# A two-helix minibinder against a bacterial TetR-type protein

The target is a bacterial HTH TetR-type domain-containing protein, and the sequence used here may represent just one domain of it.

Target sequence: MARIKEFDRDEALDAAIAVFREHGFEGTSTEMLLKAMKIGRQSLYDTFGDKWKLYCLAVERYSASETSAHIALLRGKPRALEGIRLVMERVVDNANQACLGVNSICEFGQSRPDLAALHHAADRRLKNVVVERIREAQAAGDLAVSLPAEAVADFLVANIAGIRIAARGGARREHLQSLSRLALRAVT

The site is a helical surface that mixes nonpolar side chains with arginines and glutamates. The binder is a 64-residue minibinder of two helices joined by a loop.

Starting binder sequence: MSEERRERILKIFEANIEQIIKDFKDAVDDALSAGFPELVKTYYEFFVEQVKEVTKVHKERLSQ

A model of the two together, with the target as the first chain:
């Protein structure tokens, strides 16, 4: 009881994110986590439960943070289309960096329902703001009104994943920029 | 601003709020069923922020 919260939970979780981002779930030992998080073994179990629950919370926190960064860009310009362009630019700029969200999907797919549910929550939140800004762009005349806003959002989100995959496959920045530009052109 | 434009802005606002409410309910249900009740507070904070932002944007549009 007396030693439950002698550390900053969020800082420890961010340290765990860095380790999992580099090594994946299977490639990360408990000792690696304790060292990075600067906590004792009992503190890890008392606060997070086990390595799997810690991993799920790490993936969720990472995905929520990435979603918040995209949302800030989506809402950062008066014209909705320009907010959408900024998100696509961020995706291209960051595409070569390890993405814990994508890597956890590659490692587990749908095999762990608890992890999958957390991925769905982050995906829904991002899609909803993309849909919001697409509706505004359609109302402003910047995007065609012939397609439902949800379908346009699905298309753009799928292209974000495609850009990350192409980058992991060795695609150069110019190619990634071309993919982004074509995705935007398809919906204007 | 035309009356048609004003009506369109209000319809978009309503659709966005309905989506935010649905997303919050689904996210909370998913967190609880997955065994992560500690995430409910996080999702509540996201919900509050989204409602504030959508409201602010649409108020600015209606004032033009």
């Amino acid at each position: 009881m007396a030693r439950i919260k002698e550390f900053d939970r969020d800082e420890a979780l961010d340290a765990a994110i860095a380790v999992f981002r580099e090594h994946g779930f299977e490639g990360t030992s408990t000792e690696m986590l304790l060292k990075a998080m600067k906590i004792g073994r009992q503190s890890l179990y008392d606060t997070f439960g086990d390595k799997w629950k810690l991993y799920c919370l790490a993936v969720e926190r990472y995905s929520a943070s990435e979603t918040s960064a995209h949302i800030a860009l989506l809402r950062g310009k008066p014209r909705a289309l320009e907010g959408i362009r900024l998100v696509m630019e961020r995706v291209v700029d960051n595409a070569n960096q390890a993405c814990l969200g994508v890597n956890s999907i590659c490692e587990f797919g749908q095999s762990r329902p608890d992890l999958a549910a957390l991925h769905h929550a982050a995906d829904r939140r991002l899609k909803n703001v993309v849909v919001e800004r697409i509706r505004e762009a359609q109302a402003a005349g910047d995007l065609a009104v012939s397609l439902p806003a949800e379908a346009v959002a699905d298309f753009l989100v799928a292209n974000i994943a495609g850009i990350r995959i192409a980058a992991r496959g060795g695609a150069r920045r110019e190619h990634l920029q071309s993919l982004s530009r074509l995705a935007l052109r398809a919906v204007t | 601003m035309s009356e048609e434009r004003r009506e369109r802005i209000l319809k978009i606002f309503e659709a966005n709020i309905e989506q935010i409410i649905k997303d919050f309910k689904d996210a909370v249900d998913d967190a609880l069923s997955a065994g992560f009740p500690e995430l409910v507070k996080t999702y509540y904070e996201f919900f509050v922020e989204q409602v504030k932002e959508v409201t602010k944007v649409h108020k600015e549009r209606l004032s033009q």

All structures and outcomes described here are model predictions, and none is an experimental measurement. Each design makes swaps in the binder and is compared with the reference, the best design up to that point.

## Helix 1, the loop and the adjoining helix 2

The first design combines p.Ile20Asn and p.Ala34Phe in helix 1. Binder Ile20 has no consistent partner on the target, while Ala34 rests against target Asp114. Predicted affinity is much higher, and this design becomes the reference.

The new Asn20 hydrogen-bonds to target Asn128. Phe34 spreads over target Pro113, Asp114 and Ala117, and its backbone bonds to target Lys53. Elsewhere, binder Gln50 gains a hydrogen bond to target Arg75, while binder Asn16 and Gln19 give up contacts. The ring probably covers surface that alanine cannot reach, although either swap could supply the gain.

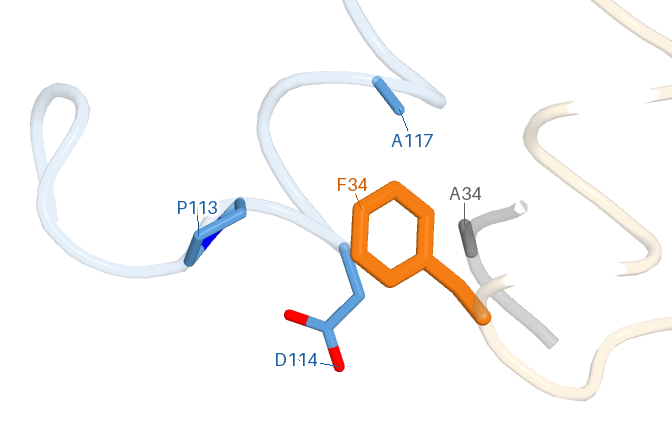
The p.Ala34Phe swap, with the old side chain in gray, the new one in orange and target Pro113, Asp114 and Ala117 in blue. Only one of the repeated predictions is pictured each time, with dashes for its possible hydrogen bonds; some don't hold up in repeat predictions, and the text doesn't count them.

In helix 2, p.Phe46Glu replaces a ring lying against target Ala64 and Arg125, and p.Val57Tyr replaces a valine touching target Glu136. The design ranks worse. Glu46 forms a salt bridge with target Arg125 but leaves Ala64 and sits near the like charge of target Glu60. Tyr57 only grazes the target, and binder Gln50 loses its bond to Arg75. Repulsion and lost packing plausibly outweigh the new ion pair.

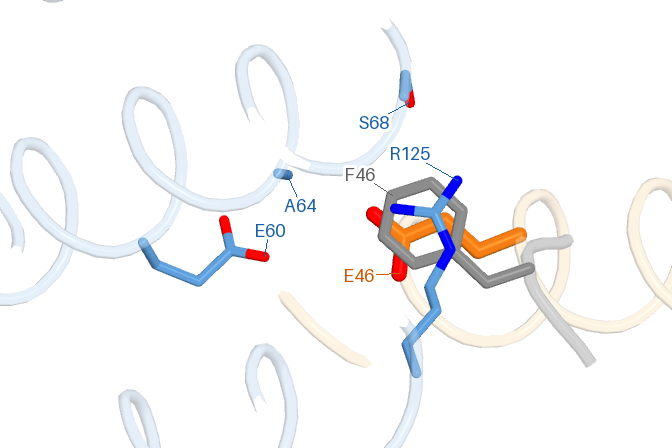
The p.Phe46Glu swap among target Glu60, Ala64, Ser68 and Arg125.

The swaps p.Phe34Ile and p.Phe36Ile exchange two rings for branched aliphatic side chains. Binder Phe34 covers the target patch around Pro113, and Phe36, in the loop, nestles among target Lys53, Cys56, Leu57 and Leu118. The predicted effect is strongly negative. The model cannot place this binder reliably, so its contacts are unknown. Hydrophobicity alone seems insufficient at one or both positions, where the breadth of a ring may matter.

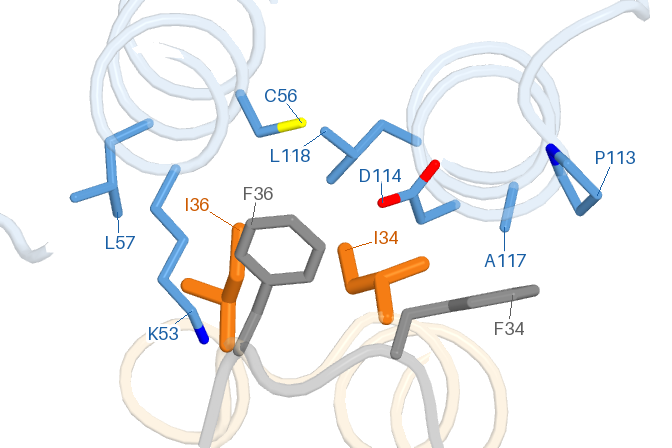
The p.Phe34Ile and p.Phe36Ile swaps with target Lys53, Cys56, Leu57, Pro113, Asp114, Ala117 and Leu118.

Another design pairs p.Phe34Ile, at the same Pro113 patch, with p.Tyr43Met. In the reference, binder Tyr43 only brushes target Glu60, Leu118 and Ala121. By the model, this design is far less likely to bind, and no dependable arrangement emerges. The isoleucine shared with the previous design is a reasonable suspect, but Met43 may also contribute.

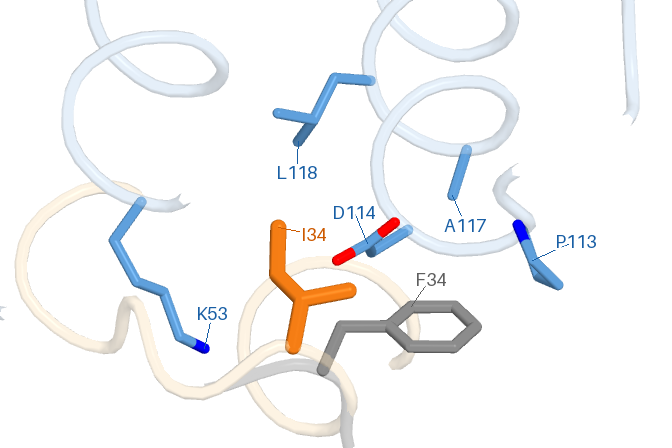
The p.Phe34Ile swap, overlaid on the reference pose, near target Lys53, Pro113, Asp114, Ala117 and Leu118.

With p.Phe36Asp and p.Val54His, an acid replaces the loop ring beside target Leu57 and Leu118, and histidine replaces a valine in marginal contact with target Glu132. The pair is predicted to impair binding severely. The binder adopts a different pose, in which Asp36 has no lasting contact and His54 meets target Pro78. Burying a carboxylate among leucines is costly, which may explain the shift.

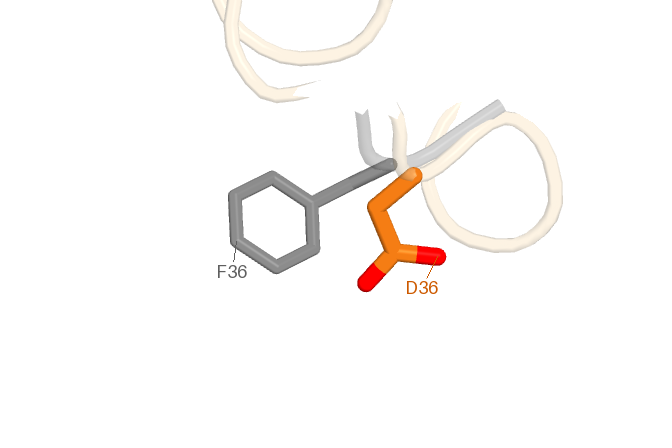
The p.Phe36Asp swap, with the old binder overlaid on the new pose and no target residue near enough to draw.

## Around target Arg75 and Asn128

The next design carries p.Ala27Glu and p.Gln50Val. Binder Ala27 lies just within reach of target Ala121, and Gln50 hydrogen-bonds to target Arg75. Predicted affinity is much lower, and the model settles on no trustworthy complex. Valine cannot make the side-chain hydrogen bond, and glutamate may be too large and polar for the space by Ala121. Either could account for the result.

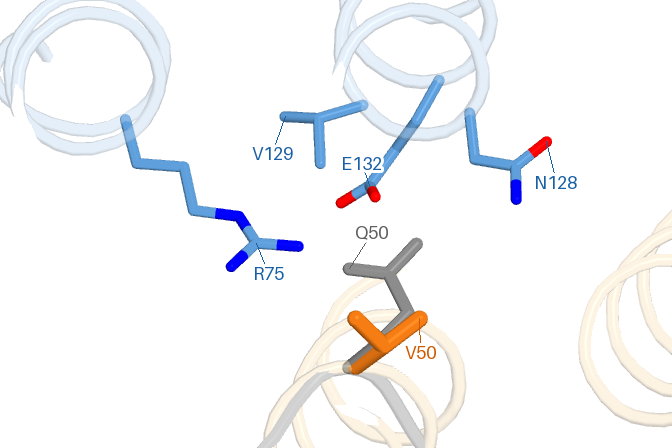
The p.Gln50Val swap, overlaid on the reference pose, with target Arg75, Asn128, Val129 and Glu132.

The swap p.Gly35Glu alters a loop residue whose backbone bonds to target Lys53, and its partner p.Glu53Asp shortens a side chain lying along target Arg75. This design ranks far worse. The backbone bond survives and Asp53 adds a salt bridge to Arg75, but binder Phe36 loses target Leu118 and binder Asn20 loses target Asn128. The local contacts do not explain so large a drop. Glycine may permit a loop shape that seats Phe36 well.

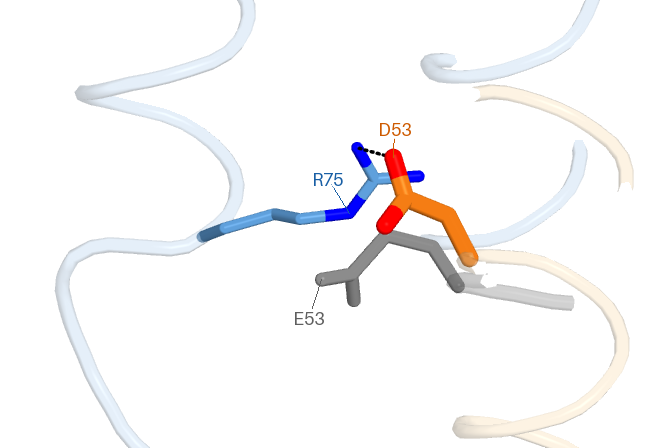
The p.Glu53Asp swap beside target Arg75.

The pair p.Asp23Thr and p.Gln50Asp removes an acid from helix 1 and adds one to helix 2. Binder Asp23 has a salt bridge with target Arg124 and a hydrogen bond to target Asn128, while Gln50 bonds to target Arg75. The pair is predicted to improve binding, and both swaps join the reference.

Thr23 gives up the salt bridge but still touches Arg124 and bonds to Asn128. Asp50 forms salt bridges with target Arg75 and Arg125. Binder Asn20 switches its hydrogen bond from target Asn128 to Glu132, which binder Asn16 now touches, and binder Gln19 bonds to target Arg135. An acid between two arginines is a likely source of the gain, though its effect cannot be separated from that of Thr23.

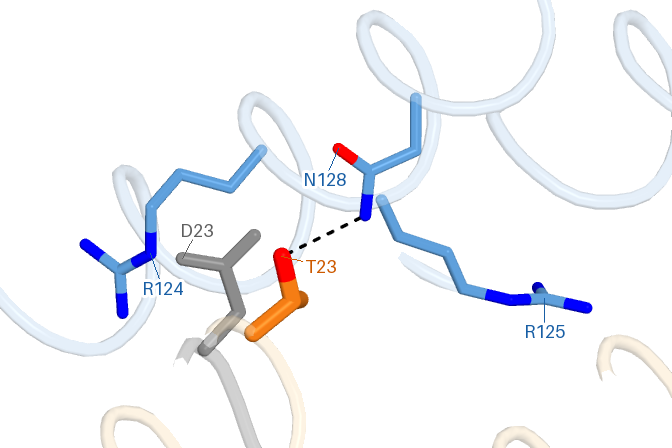
The p.Asp23Thr swap with target Arg124, Arg125 and Asn128.

From this reference, p.Asp50Tyr replaces the acid between those arginines, and p.Arg61His replaces the salt-bridge partner of target Glu136. The model finds the design much less likely to bind and leaves its placement uncertain. Both swaps remove a charge complementary to the target, and tyrosine may also crowd the arginines.

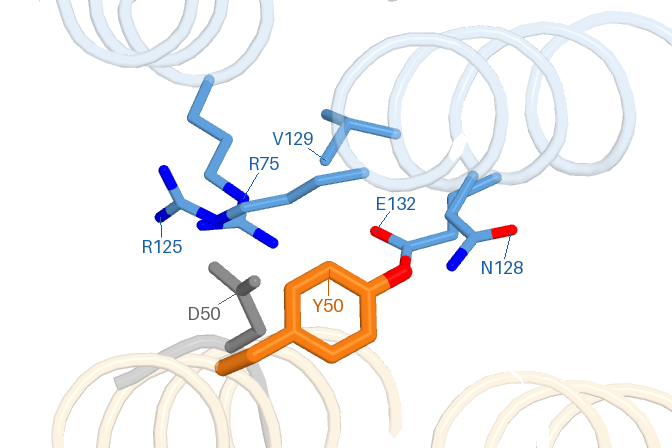
The p.Asp50Tyr swap, overlaid on the reference pose, among target Arg75, Arg125, Asn128, Val129 and Glu132.

## The end of helix 1 and the charges of helix 2

The swaps p.Phe34His and p.Arg61Glu alter opposite ends of the interface: the ring on target Pro113, Asp114 and Ala117, and the arginine paired with target Glu136. Predicted affinity is essentially unchanged, and the reference stays. His34 keeps Pro113 and Asp114, while Glu61 sits near the like charge of Glu136. Unless the two effects cancel, a polar ring appears adequate at position 34 and the salt bridge at 61 dispensable.

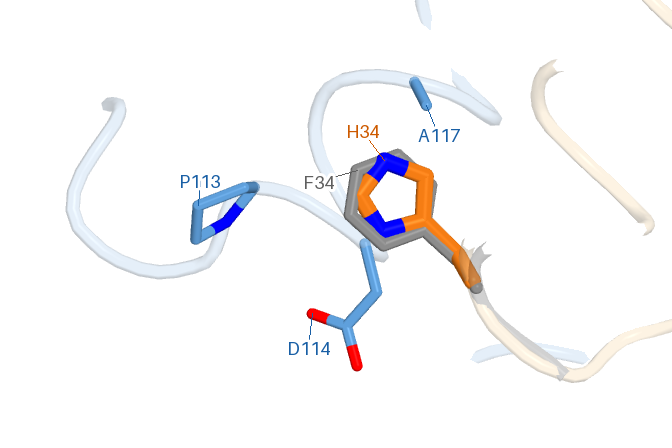
The p.Phe34His swap against target Pro113, Asp114 and Ala117.

In the design with p.Phe34Asn and p.Phe36Lys, polar side chains replace the rings on the target's Pro113 patch and in its Leu57 and Leu118 region. The predicted effect is large and negative. Asn34 only skims target Ala117, Lys36 finds no stable partner, and binder Gly35 loses its bond to target Lys53. Binder Ile12, Ala15 and Gln19 gain contacts farther along the site, but these apparently cannot compensate for a disengaged loop.

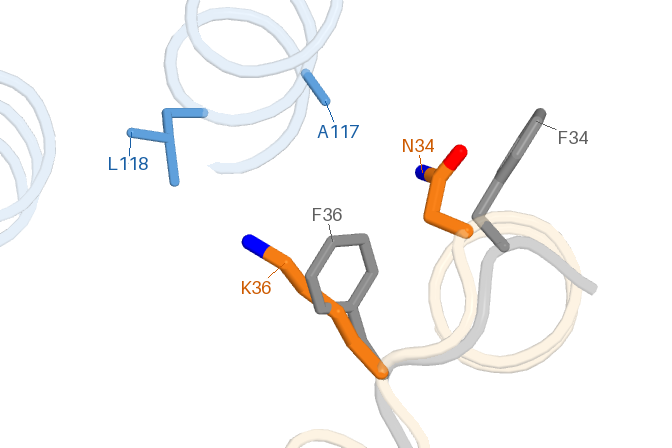
The p.Phe36Lys and p.Phe34Asn swaps, with the old binder overlaid on the new pose, near target Ala117 and Leu118.

Two acids change in p.Asp50Ser and p.Glu53Phe. Binder Asp50 bridges target Arg75 and Arg125, and Glu53 leans on Arg75. The design ranks far below the reference, with no reliable bound structure. Removing both acids probably leaves this basic part of the target poorly matched in charge.

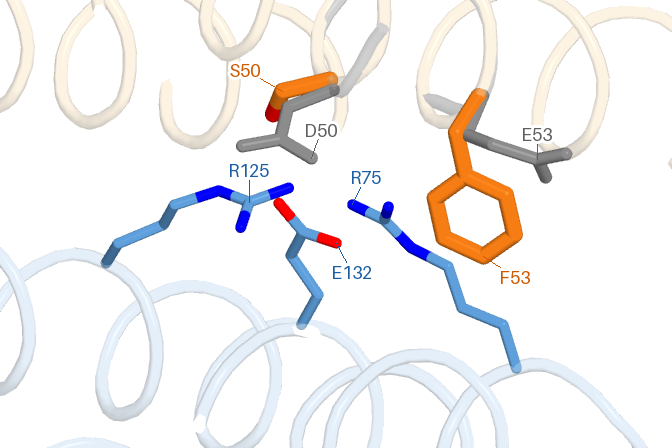
The p.Glu53Phe and p.Asp50Ser swaps, overlaid on the reference pose, with target Arg75, Arg125 and Glu132.

Next, p.Asn16His changes a residue that touches target Glu132 and bonds to target Arg135, while p.Asp50Arg reverses the charge facing target Arg75 and Arg125. Together they are predicted to impair binding greatly. The complex is too uncertain for contacts to be read. Repulsion among the arginines is a natural explanation, although His16 may add to the penalty.

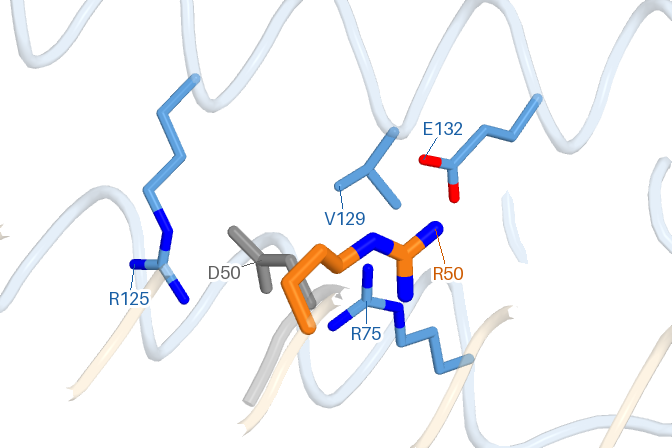
The p.Asp50Arg swap, overlaid on the reference pose, near target Arg75, Arg125, Val129 and Glu132.

The swap p.Phe34Asp replaces the ring over target Pro113, Asp114 and Ala117, and p.Glu49Gln neutralizes a salt-bridge partner of target Arg125. Predicted affinity is far lower. Asp34 retains only Asp114, itself an acid, and Gln49 scarcely reaches Arg125. Binder Phe36 also loses target Asp114, and binder Asn20 its bond to target Glu132. Reduced packing and weaker charge pairing may both contribute.

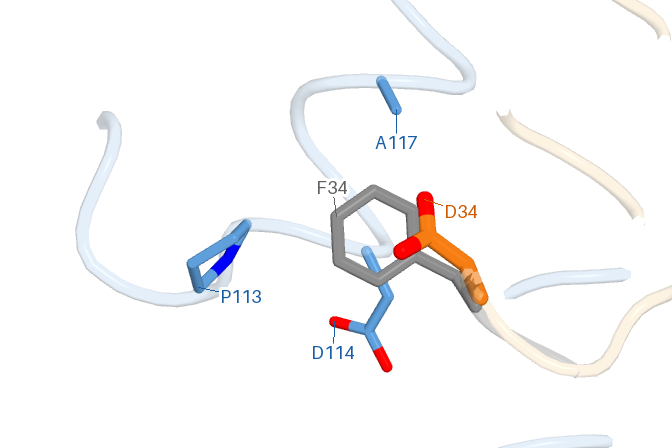
The p.Phe34Asp swap beside target Pro113, Asp114 and Ala117.

## Around target Ala64 and Arg125

In p.Phe46Gln and p.Val54Arg, the outgoing ring rests on target Ala64 and Arg125, and the valine on target Glu132. By the model, the design is much less likely to bind. Arg54 makes salt bridges with target Glu132 and Glu136, but Gln46 keeps only Arg125, and binder Asn20 loses its bond to Glu132. As with Glu46, new ion pairs do not seem to make up for the missing ring.

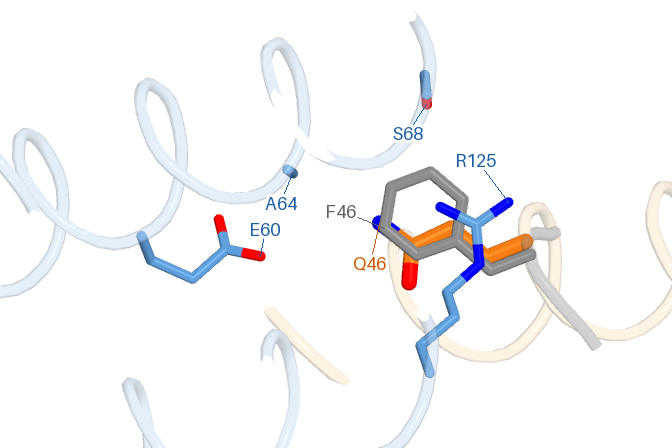
The p.Phe46Gln swap among target Glu60, Ala64, Ser68 and Arg125.

Combining p.Phe34Asn with p.Asp50Tyr changes both the ring on the target's Pro113 patch and the acid between target Arg75 and Arg125. The predicted effect is strongly negative, and the model offers no convincing placement. Each swap has already appeared in a poorly ranked design, and together they probably weaken two separate parts of the interface.

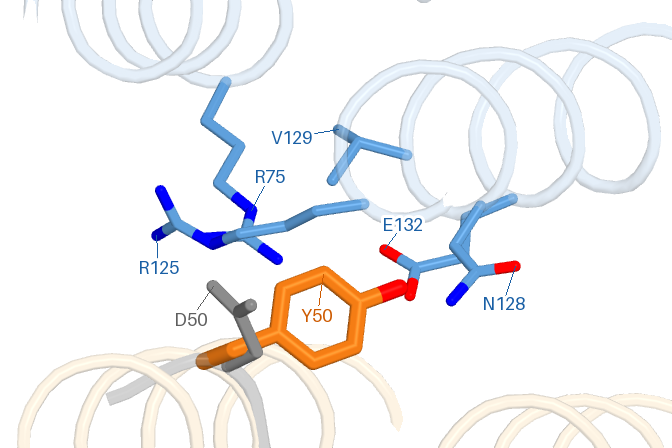
The p.Asp50Tyr swap, overlaid on the reference pose, with target Arg75, Arg125, Asn128, Val129 and Glu132.

The swaps p.Tyr43His and p.Phe46Tyr keep rings at both positions. Binder Tyr43 rests on target Ala121, and Phe46 on target Ala64 and Arg125. The design ranks worse. Tyr46 preserves both contacts, but His43 hardly reaches Ala121, and binder Asn20 loses its bond to target Glu132. The smaller ring at 43 may pack less well, or the added hydroxyl at 46 may be costly to bury.

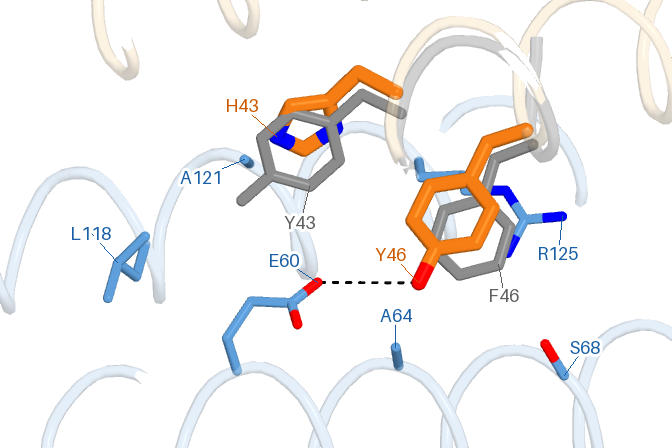
The p.Phe46Tyr and p.Tyr43His swaps with target Glu60, Ala64, Ser68, Leu118, Ala121 and Arg125.

## The interface as a whole

The best design of the series carries p.Ile20Asn, p.Asp23Thr, p.Ala34Phe and p.Gln50Asp. It ranks far better than the start, and its interface is predicted with confidence.

Final binder sequence: MSEERRERILKIFEANIEQNIKTFKDAVDDALSFGFPELVKTYYEFFVEDVKEVTKVHKERLSQ

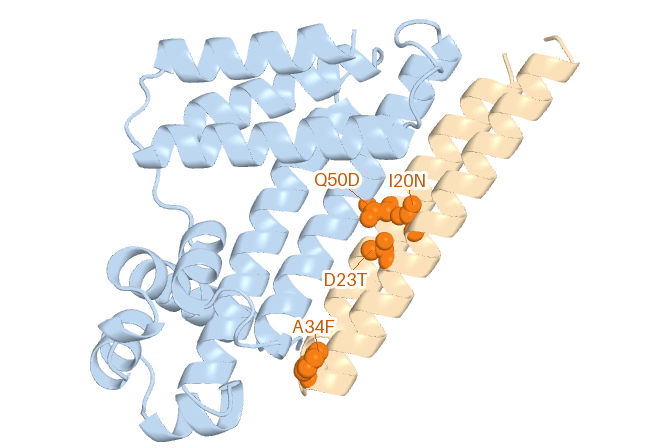
The final complex, with the target in pale blue, the binder in pale orange and side chains that differ from the start as orange spheres.

Because every design changes two residues, preferences at single positions remain inferences. Near the loop, the predictions favor a ring at binder position 34, phenylalanine or apparently histidine, over target Pro113 and Asp114. They also favor keeping binder Gly35 and Phe36, the latter against target Cys56, Leu57 and Leu118. Along helix 2, they favor Tyr43 on target Ala121 and Phe46 on target Ala64 and Arg125, followed by Glu49, Asp50 and Glu53 facing target Arg75 and Arg125. On helix 1, neutral hydrogen-bonding side chains at 16, 19, 20 and 23 suit target Asn128, Glu132 and Arg135, while binder position 61 appears tolerant.

The predictions argue against replacing the rings at binder positions 34, 36 and 46 with nonaromatic side chains, placing acids at 34 or 46 beside target Asp114 or Glu60, and removing or reversing the charge at 50. Overall, they favor a binder that covers the target's nonpolar patches with rings and meets Arg75 and Arg125 with acids.